# A minibinder against a bacterial short-chain dehydrogenase

A tyrosine, the hallmark catalytic residue of short-chain dehydrogenases, sat at the center of the site on this bacterial target. An 86-residue helical minibinder laid its first helix across it.

Target: MTRIVITGANRGIGLEFVKQYAQEGAEIYALCRSPEEAAELKSIQGDIHIHKVDVTHESECQRFADELDEKSIDILINNAGVYGGDKQSLSNLDFDKFHATLETNLFGPLYMTTALYKNVKDSDNGKIITISSKMGSIGDSSGGMAIYRTSKTAINMAMHALASEAANDNVVFLNLHPGWVQTDMGGEQAPTTPPESVEGLRKVIAKANMTDSGHFYDFQGNELPW

Starting binder: RRRDDEVEDMVEFMMEMMMMGDGTAEQLADFMLQFLRSLEDDEEALEDVIRRMLEMFQKAAEKADDDGARRMLQEVMRRLEEYRKR

Backbone model:
Amino acid sequence: MTRIVITGANRGIGLEFVKQYAQEGAEIYALCRSPEEAAELKSIQGDIHIHKVDVTHESECQRFADELDEKSIDILINNAGVYGGDKQSLSNLDFDKFHATLETNLFGPLYMTTALYKNVKDSDNGKIITISSKMGSIGDSSGGMAIYRTSKTAINMAMHALASEAANDNVVFLNLHPGWVQTDMGGEQAPTTPPESVEGLRKVIAKANMTDSGHFYDFQGNELPW
Amino acid sequence: RRRDDEVEDMVEFMMEMMMMGDGTAEQLADFMLQFLRSLEDDEEALEDVIRRMLEMFQKAAEKADDDGARRMLQEVMRRLEEYRKR
Repeated sequence: MTRIVITGANRGIGLEFVKQYAQEGAEIYALCRSPEEAAELKSIQGDIHIHKVDVTHESECQRFADELDEKSIDILINNAGVYGGDKQSLSNLDFDKFHATLETNLFGPLYMTTALYKNVKDSDNGKIITISSKMGSIGDSSGGMAIYRTSKTAINMAMHALASEAANDNVVFLNLHPGWVQTDMGGEQAPTTPPESVEGLRKVIAKANMTDSGHFYDFQGNELPW
Repeated sequence: RRRDDEVEDMVEFMMEMMMMGDGTAEQLADFMLQFLRSLEDDEEALEDVIRRMLEMFQKAAEKADDDGARRMLQEVMRRLEEYRKR
């Protein structure tokens, strides 16, 4: 029985992770800010435990870890995220949104990871997964969207650094891009759907071992440039 | 080639925003139009980018399983068409 923690579980990629892992019979801790408003999450059949956690509050992350006590966690999926608002140009950079975006996209995953690390370490095959974005790649950047890109670059670097420190603990760290546009620059293919993305991401997660730790992959298992 | 990369990144970002459920169709459209205004000094390139964006968004809307995502994509395409006619 795989025990999985998913943040931002009430919508989008997070909700789809819950759906697909529930079909596999996983024990799921689905975290979101407002469970009362999460009707679709509540409707999913399975071994699902819904918890109110705002990942931007370290104390809430720690309280959740305390409630888990000594339960091992096989997979932590840091999925909660925001896009940074509509003012991300040099001429109109919104620093309030910048701060808030870093709280969710950078500090949130770090709060959760540090709070749950002992539980993931206690698993025989513990994995810490961070839903990042190819937008965070400096090597492959076309520019723009400075708030969002910065937040994803920052979490990429942070998790890469932590993976290096955790090398002897047998805990795999992956930064994953869910990939929405499947293109060879002018192909006819439609963007990837959430079900297709999550199916691919789950395969990458399942196959990952310590040789993959600290790396940046897309949902098809292709390594992305930093 | 650089312009192709920028179009792909803009579409990718808009799809990520929709899947996170963060942002409105108006906010996505405003982002897109801001990008297009940067191309207005090259009418041929601007028209090509608009055509490619409309094609990608149409494919995404046809494939979408979620009515909310479909409606959001349709609104973004409507805003793009209005811009094109000016």

All structures were modelled, and every effect on binding comes from calculation rather than experiment. Each variant was compared with the template, the best design up to that point. Substitutions always refer to the binder.

## 1. E8L/D9W/E12W

In the first helix, E8 and D9 formed salt bridges with target K134, D9 also paired with target R149, and E12 hydrogen-bonded to target H177 and nearby backbone. The variant was a large predicted loss. It could not be placed reliably, perhaps because bulky hydrophobes had replaced acids facing a basic patch.

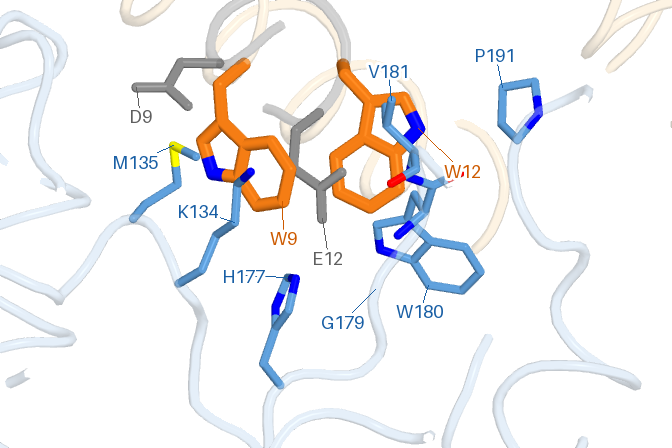
D9W and E12W overlaid on the earlier pose near target K134, M135 and W180, with old side chains gray, new ones orange and target residues blue. Dashes in these pictures mark polar contacts in a single prediction; the text follows the consensus of the predictions, so the two can differ.

## 2. M15V/G21N/G23K

M15 rested on target W180, while loop residues G21 and G23 grazed target R11 and Y83. This variant underperformed badly in silico. V15 met target P191 instead, and N21 and K23 made closer contacts than the glycines had. Valine's poor helix propensity or a less flexible loop may have been responsible.

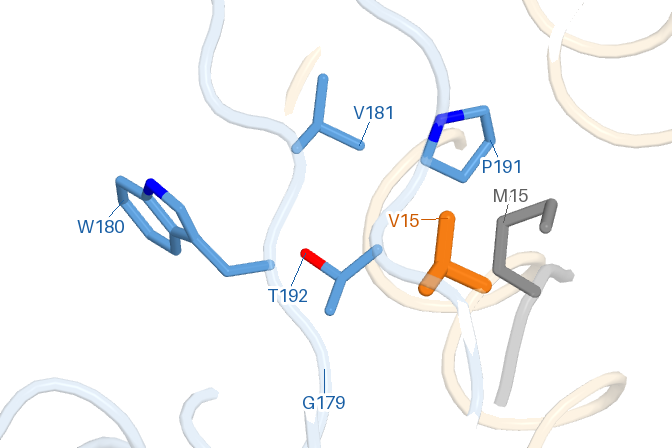
M15V near target W180 and P191.

## 3. E16R/M20L

E16 hydrogen-bonded to target S133 and the central tyrosine, Y148; M20 lay against target G81, V82, Y83 and Y148. The pair was computed to be unfavorable. R16 still bonded to Y148 but approached target K152, a likely repulsion, and L20 lost methionine's packing.

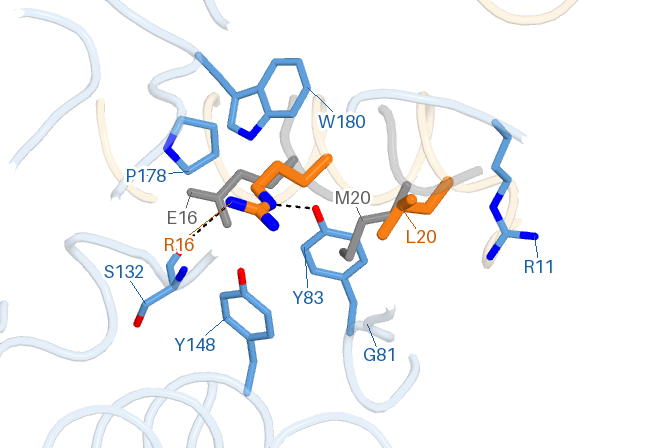
E16R and M20L among target Y83, S132, Y148 and W180.

## 4. E8Q/E12R/K59A

E8 paired with target K134, E12 bonded to target H177, and K59, in the third helix, bonded to the backbone of target E188. Together the substitutions were predicted to be neutral. Those polar links disappeared, while Q8 reached target M185 and R12 lay along target K134, M135, H177 and W180. This packing may have offset the charge clash with K134.

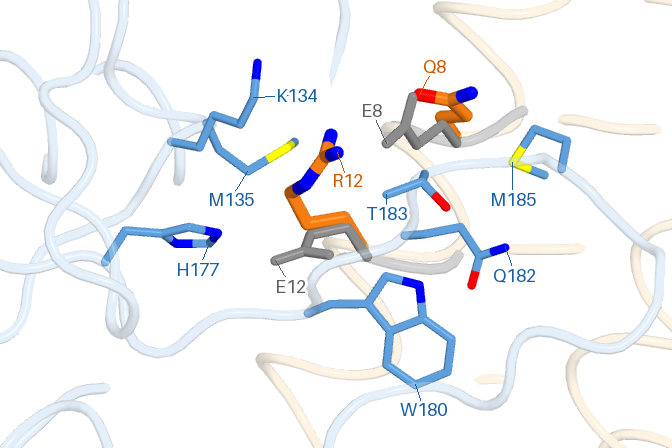
E12R and E8Q near target K134, H177, W180 and M185.

## 5. D4A/F13S/M20Q

D4 had no stable partner, F13 nestled among target Y83, M145 and Y148, and M20 adjoined the same tyrosines. The result was a predicted loss. S13 touched only target M135, and Q20 retained just a backbone bond to target R11, suggesting that polar side chains left this hydrophobic surface poorly covered.

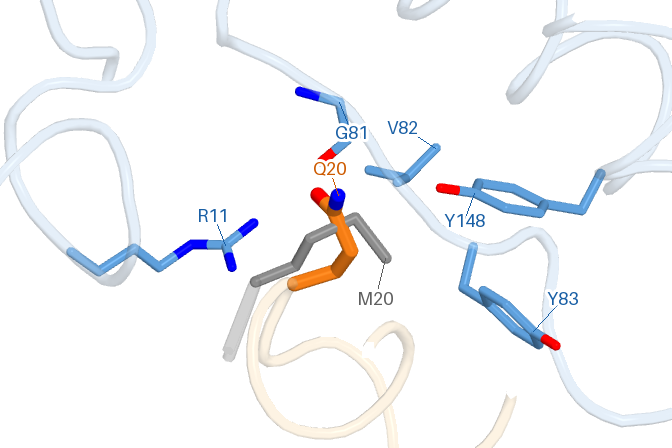
M20Q beside target R11, V82, Y83 and Y148.

## 6. F13M/F31Y

F13 and the second helix's F31 both contacted target Y83 and M145, with F31 also meeting target D86. The combination was predicted to be deleterious. M13 kept phenylalanine's partners and added target M135, whereas Y31 retained only M145. Either the missing ring or the added hydroxyl could have spoiled the fit.

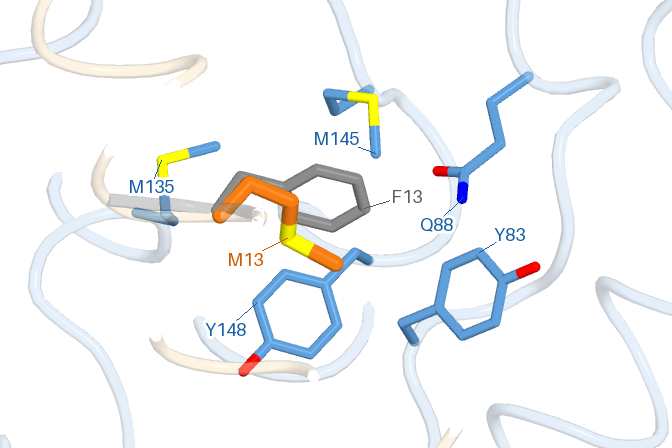
F13M among target Y83, M135, M145 and Y148.

## 7. E8L/E12K

E8 bridged to target K134, and E12 bonded to target H177 and the backbone of W180 and V181. The variant underperformed in silico. L8 found no lasting partner and K12 touched only W180, so the polar links were apparently surrendered with little compensating packing.

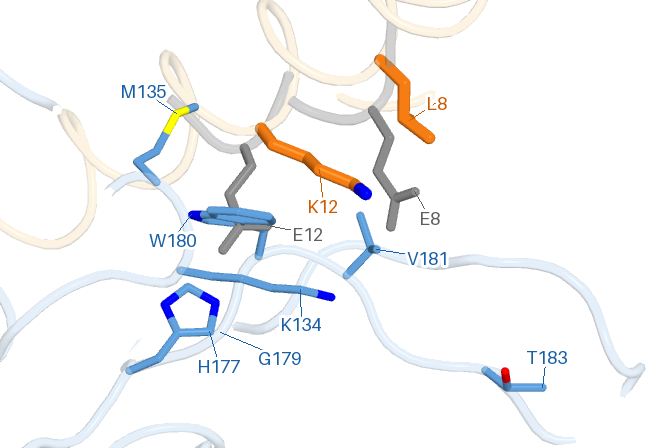
E12K and E8L near target K134, H177 and W180.

## 8. E8Y/D9L/F13L

E8 and D9 engaged target K134, D9 also held target S142 and R149, and F13 contacted target Y83, M145 and Y148. These substitutions were predicted to be damaging. Y8 reached target V181 and Q189, but L9 touched only target M135, and L13 lost both tyrosines. The new hydrophobic contacts probably could not repay the lost salt bridges and aromatic packing.

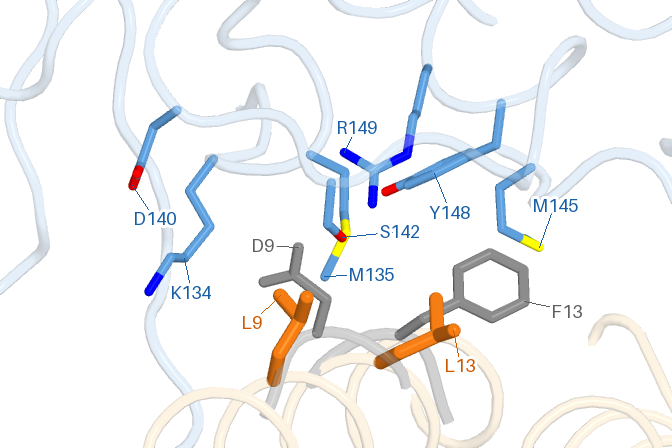
D9L and F13L near target M135, S142, M145 and R149.

## 9. E12R/F31Y

E12 bonded to target H177, and F31 lay against target Y83, D86 and M145. A predicted loss followed. R12 again approached target K134, now with less packing, and Y31 kept only D86. Since E12R had been tolerated in variant 4, suspicion fell on F31Y, although the accompanying substitutions differed.

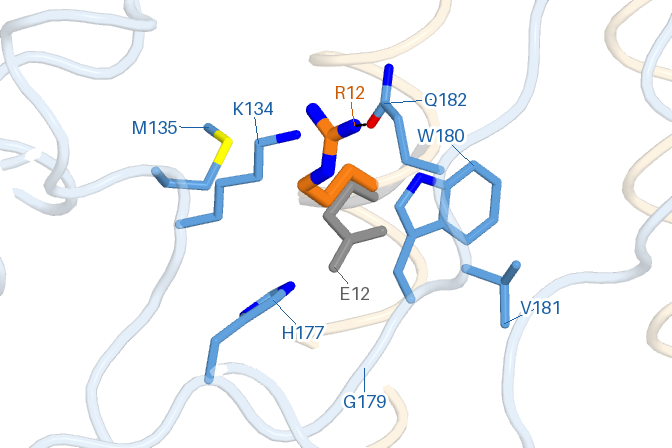
E12R near target K134, H177 and W180.

## 10. D5K/F35Y

D5 only brushed target S142, and F35 had no consistent target contact. The pair outperformed the template in silico and was carried forward. K5 formed a salt bridge with target D140, despite the proximity of target K134, while Y35 remained uninvolved. That bridge is the likelier explanation, though neither substitution was tested alone.

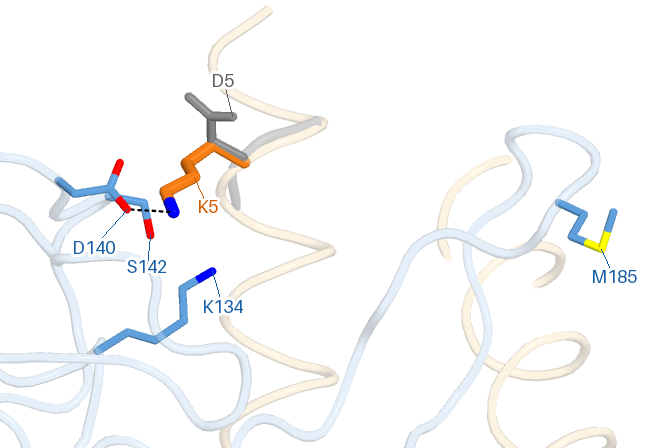
D5K near target K134, D140 and S142.

## 11. M15F/M56D/Y83F

M15 touched target W180, M56 lay along target Q189, A190 and P191, and the binder's own Y83 was away from the interface. The set was predicted to be tolerated, with no real change, and was not kept. F15 added target P191, while D56 exchanged methionine's partners for W180; the effects may have cancelled.

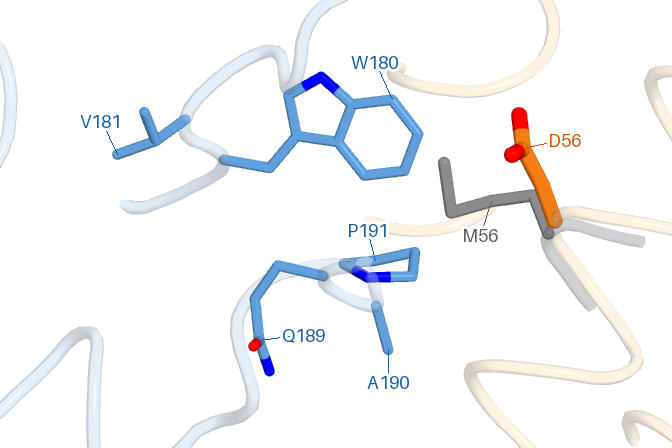
M56D near target W180, Q189, A190 and P191.

## 12. E16D/M20Y/Q34K

E16 bonded to target S133 and Y148, M20 covered target G81 through Y83, and Q34 bonded to target D86 and N92. This variant was computed to be unfavorable. D16 and Y20 preserved most contacts and gained hydrogen bonds to target W180 and K152, respectively, but K34 lost glutamine's bonds. The contacts do not clearly explain the outcome.

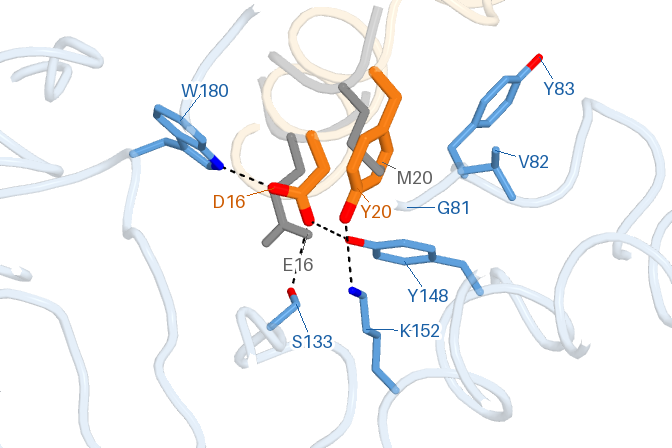
M20Y and E16D among target Y83, S133, Y148, K152 and W180.

## 13. M19L/G23A/Q27E

M19 touched target W180 and P194, while G23 and Q27 skimmed target Y83. The combination gave a predicted gain and became the template. L19 settled among target I13, P178, T193, P194 and S197, and both A23 and E27 leaned on Y83. Fuller packing in both places plausibly helped. In this model, binder M20 had shifted toward target I13, I131 and P178.

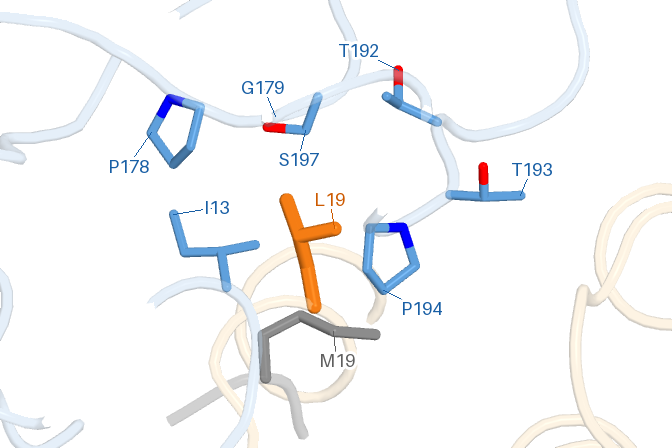
M19L among target I13, P178, T193, P194 and S197.

## 14. E16R/F31Y/D65N

E16 bonded to target S133 and Y148, F31 met target D86 and M145, and loop residue D65 touched target T193. The variant was predicted to be strongly deleterious. R16 again lost S133 and approached target K152, Y31 lost D86, and N65 made only a glancing contact. As in variant 3, charge repulsion probably contributed.

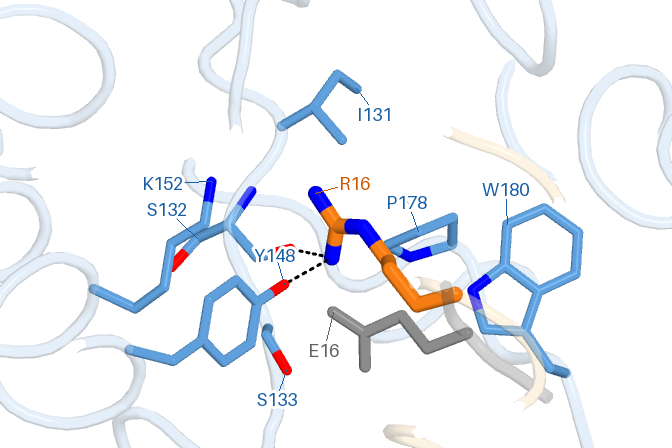
E16R near target S132, S133, Y148 and K152.

## 15. K5A/M20L/F31Y

K5 paired with target D140, M20 reached target I13, I131 and P178, and F31 contacted target D86 and M145. The predicted loss was large. A5 gave up the salt bridge, L20 kept only I13, and Y31 only M145. Leucine seemed to lack methionine's reach, but any of these changes could have mattered.

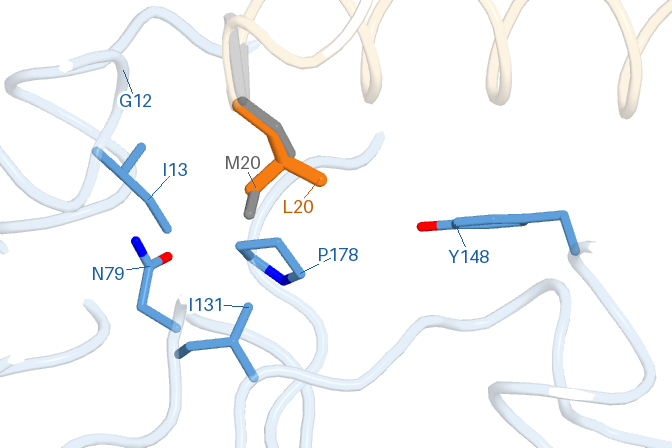
M20L near target I13, I131 and P178.

## 16. F13I/M17Y/D22S

F13 and M17 both contacted target Y83 and Y148, and D22 now formed a salt bridge with target R11. The substitutions were computed to be highly unfavorable. Binder I13 lost both tyrosines, Y17 lost Y148, and S22 scarcely reached the target. Binder A23 and E27 also left Y83, suggesting that the surrounding cluster had loosened.

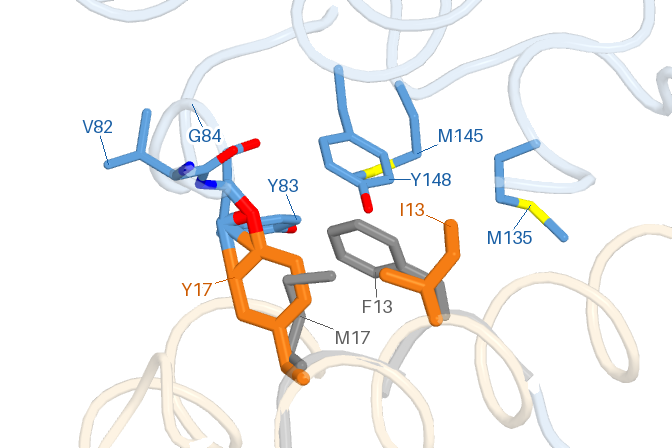
F13I and M17Y near target Y83, M135, M145 and Y148.

## 17. M15F/D22I/A69Q

M15 lay on target W180 and P191, D22 paired with target R11, and A69, in the fourth helix, had no steady partner. This set was predicted to be beneficial and was retained. F15 covered target A190 and P191, and I22 traded the salt bridge for packing against target R11, G81, V82 and Y83. Q69 met P191 and bonded to the backbone of target T192. Broader coverage of both target loops probably helped, though the credit cannot be divided.

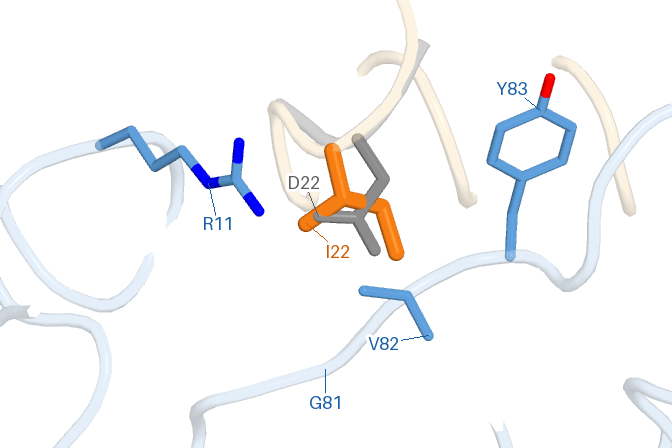
D22I against target R11, G81, V82 and Y83.

## The resulting design

Variant 17 was the best overall, carrying D5K/M15F/M19L/D22I/G23A/Q27E/F35Y/A69Q. It greatly outperformed the starting binder in silico, with a confidently modelled interface.

Final binder: RRRDKEVEDMVEFMFEMMLMGIATAEELADFMLQYLRSLEDDEEALEDVIRRMLEMFQKAAEKADDDGQRRMLQEVMRRLEEYRKR

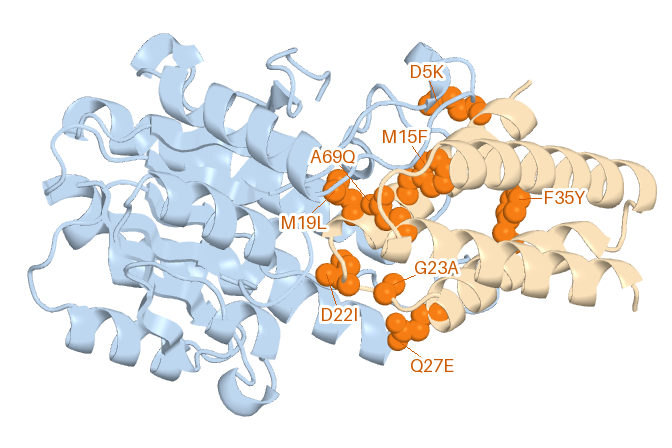
The final complex, with the target pale blue, the binder pale orange and side chains that differ from the start as orange spheres.

## What the target wants

Because substitutions came in groups, these preferences are inferences. The predictions favor a hydrophobic center: binder F13, M17 and F31 around target Y83, M145 and Y148, with L19 and M20 reaching target I13 and P178. They also favor I22 and A23 against the target's Y83 loop, and F15 and Q69 against its P191 loop.

For polar contacts, the models favor binder E16 bonding to target S133 and Y148, D9 engaging target S142 and R149, K5 facing target D140, and Q34 bonding to target N92. Glutamate at binder position 12 suited target K134, although arginine was tolerated once.

The predictions argue against arginine at binder position 16, replacing the first helix's acids with bulky hydrophobes, and tyrosine at position 31. Every variant that replaced F13 or M20 was also a predicted loss.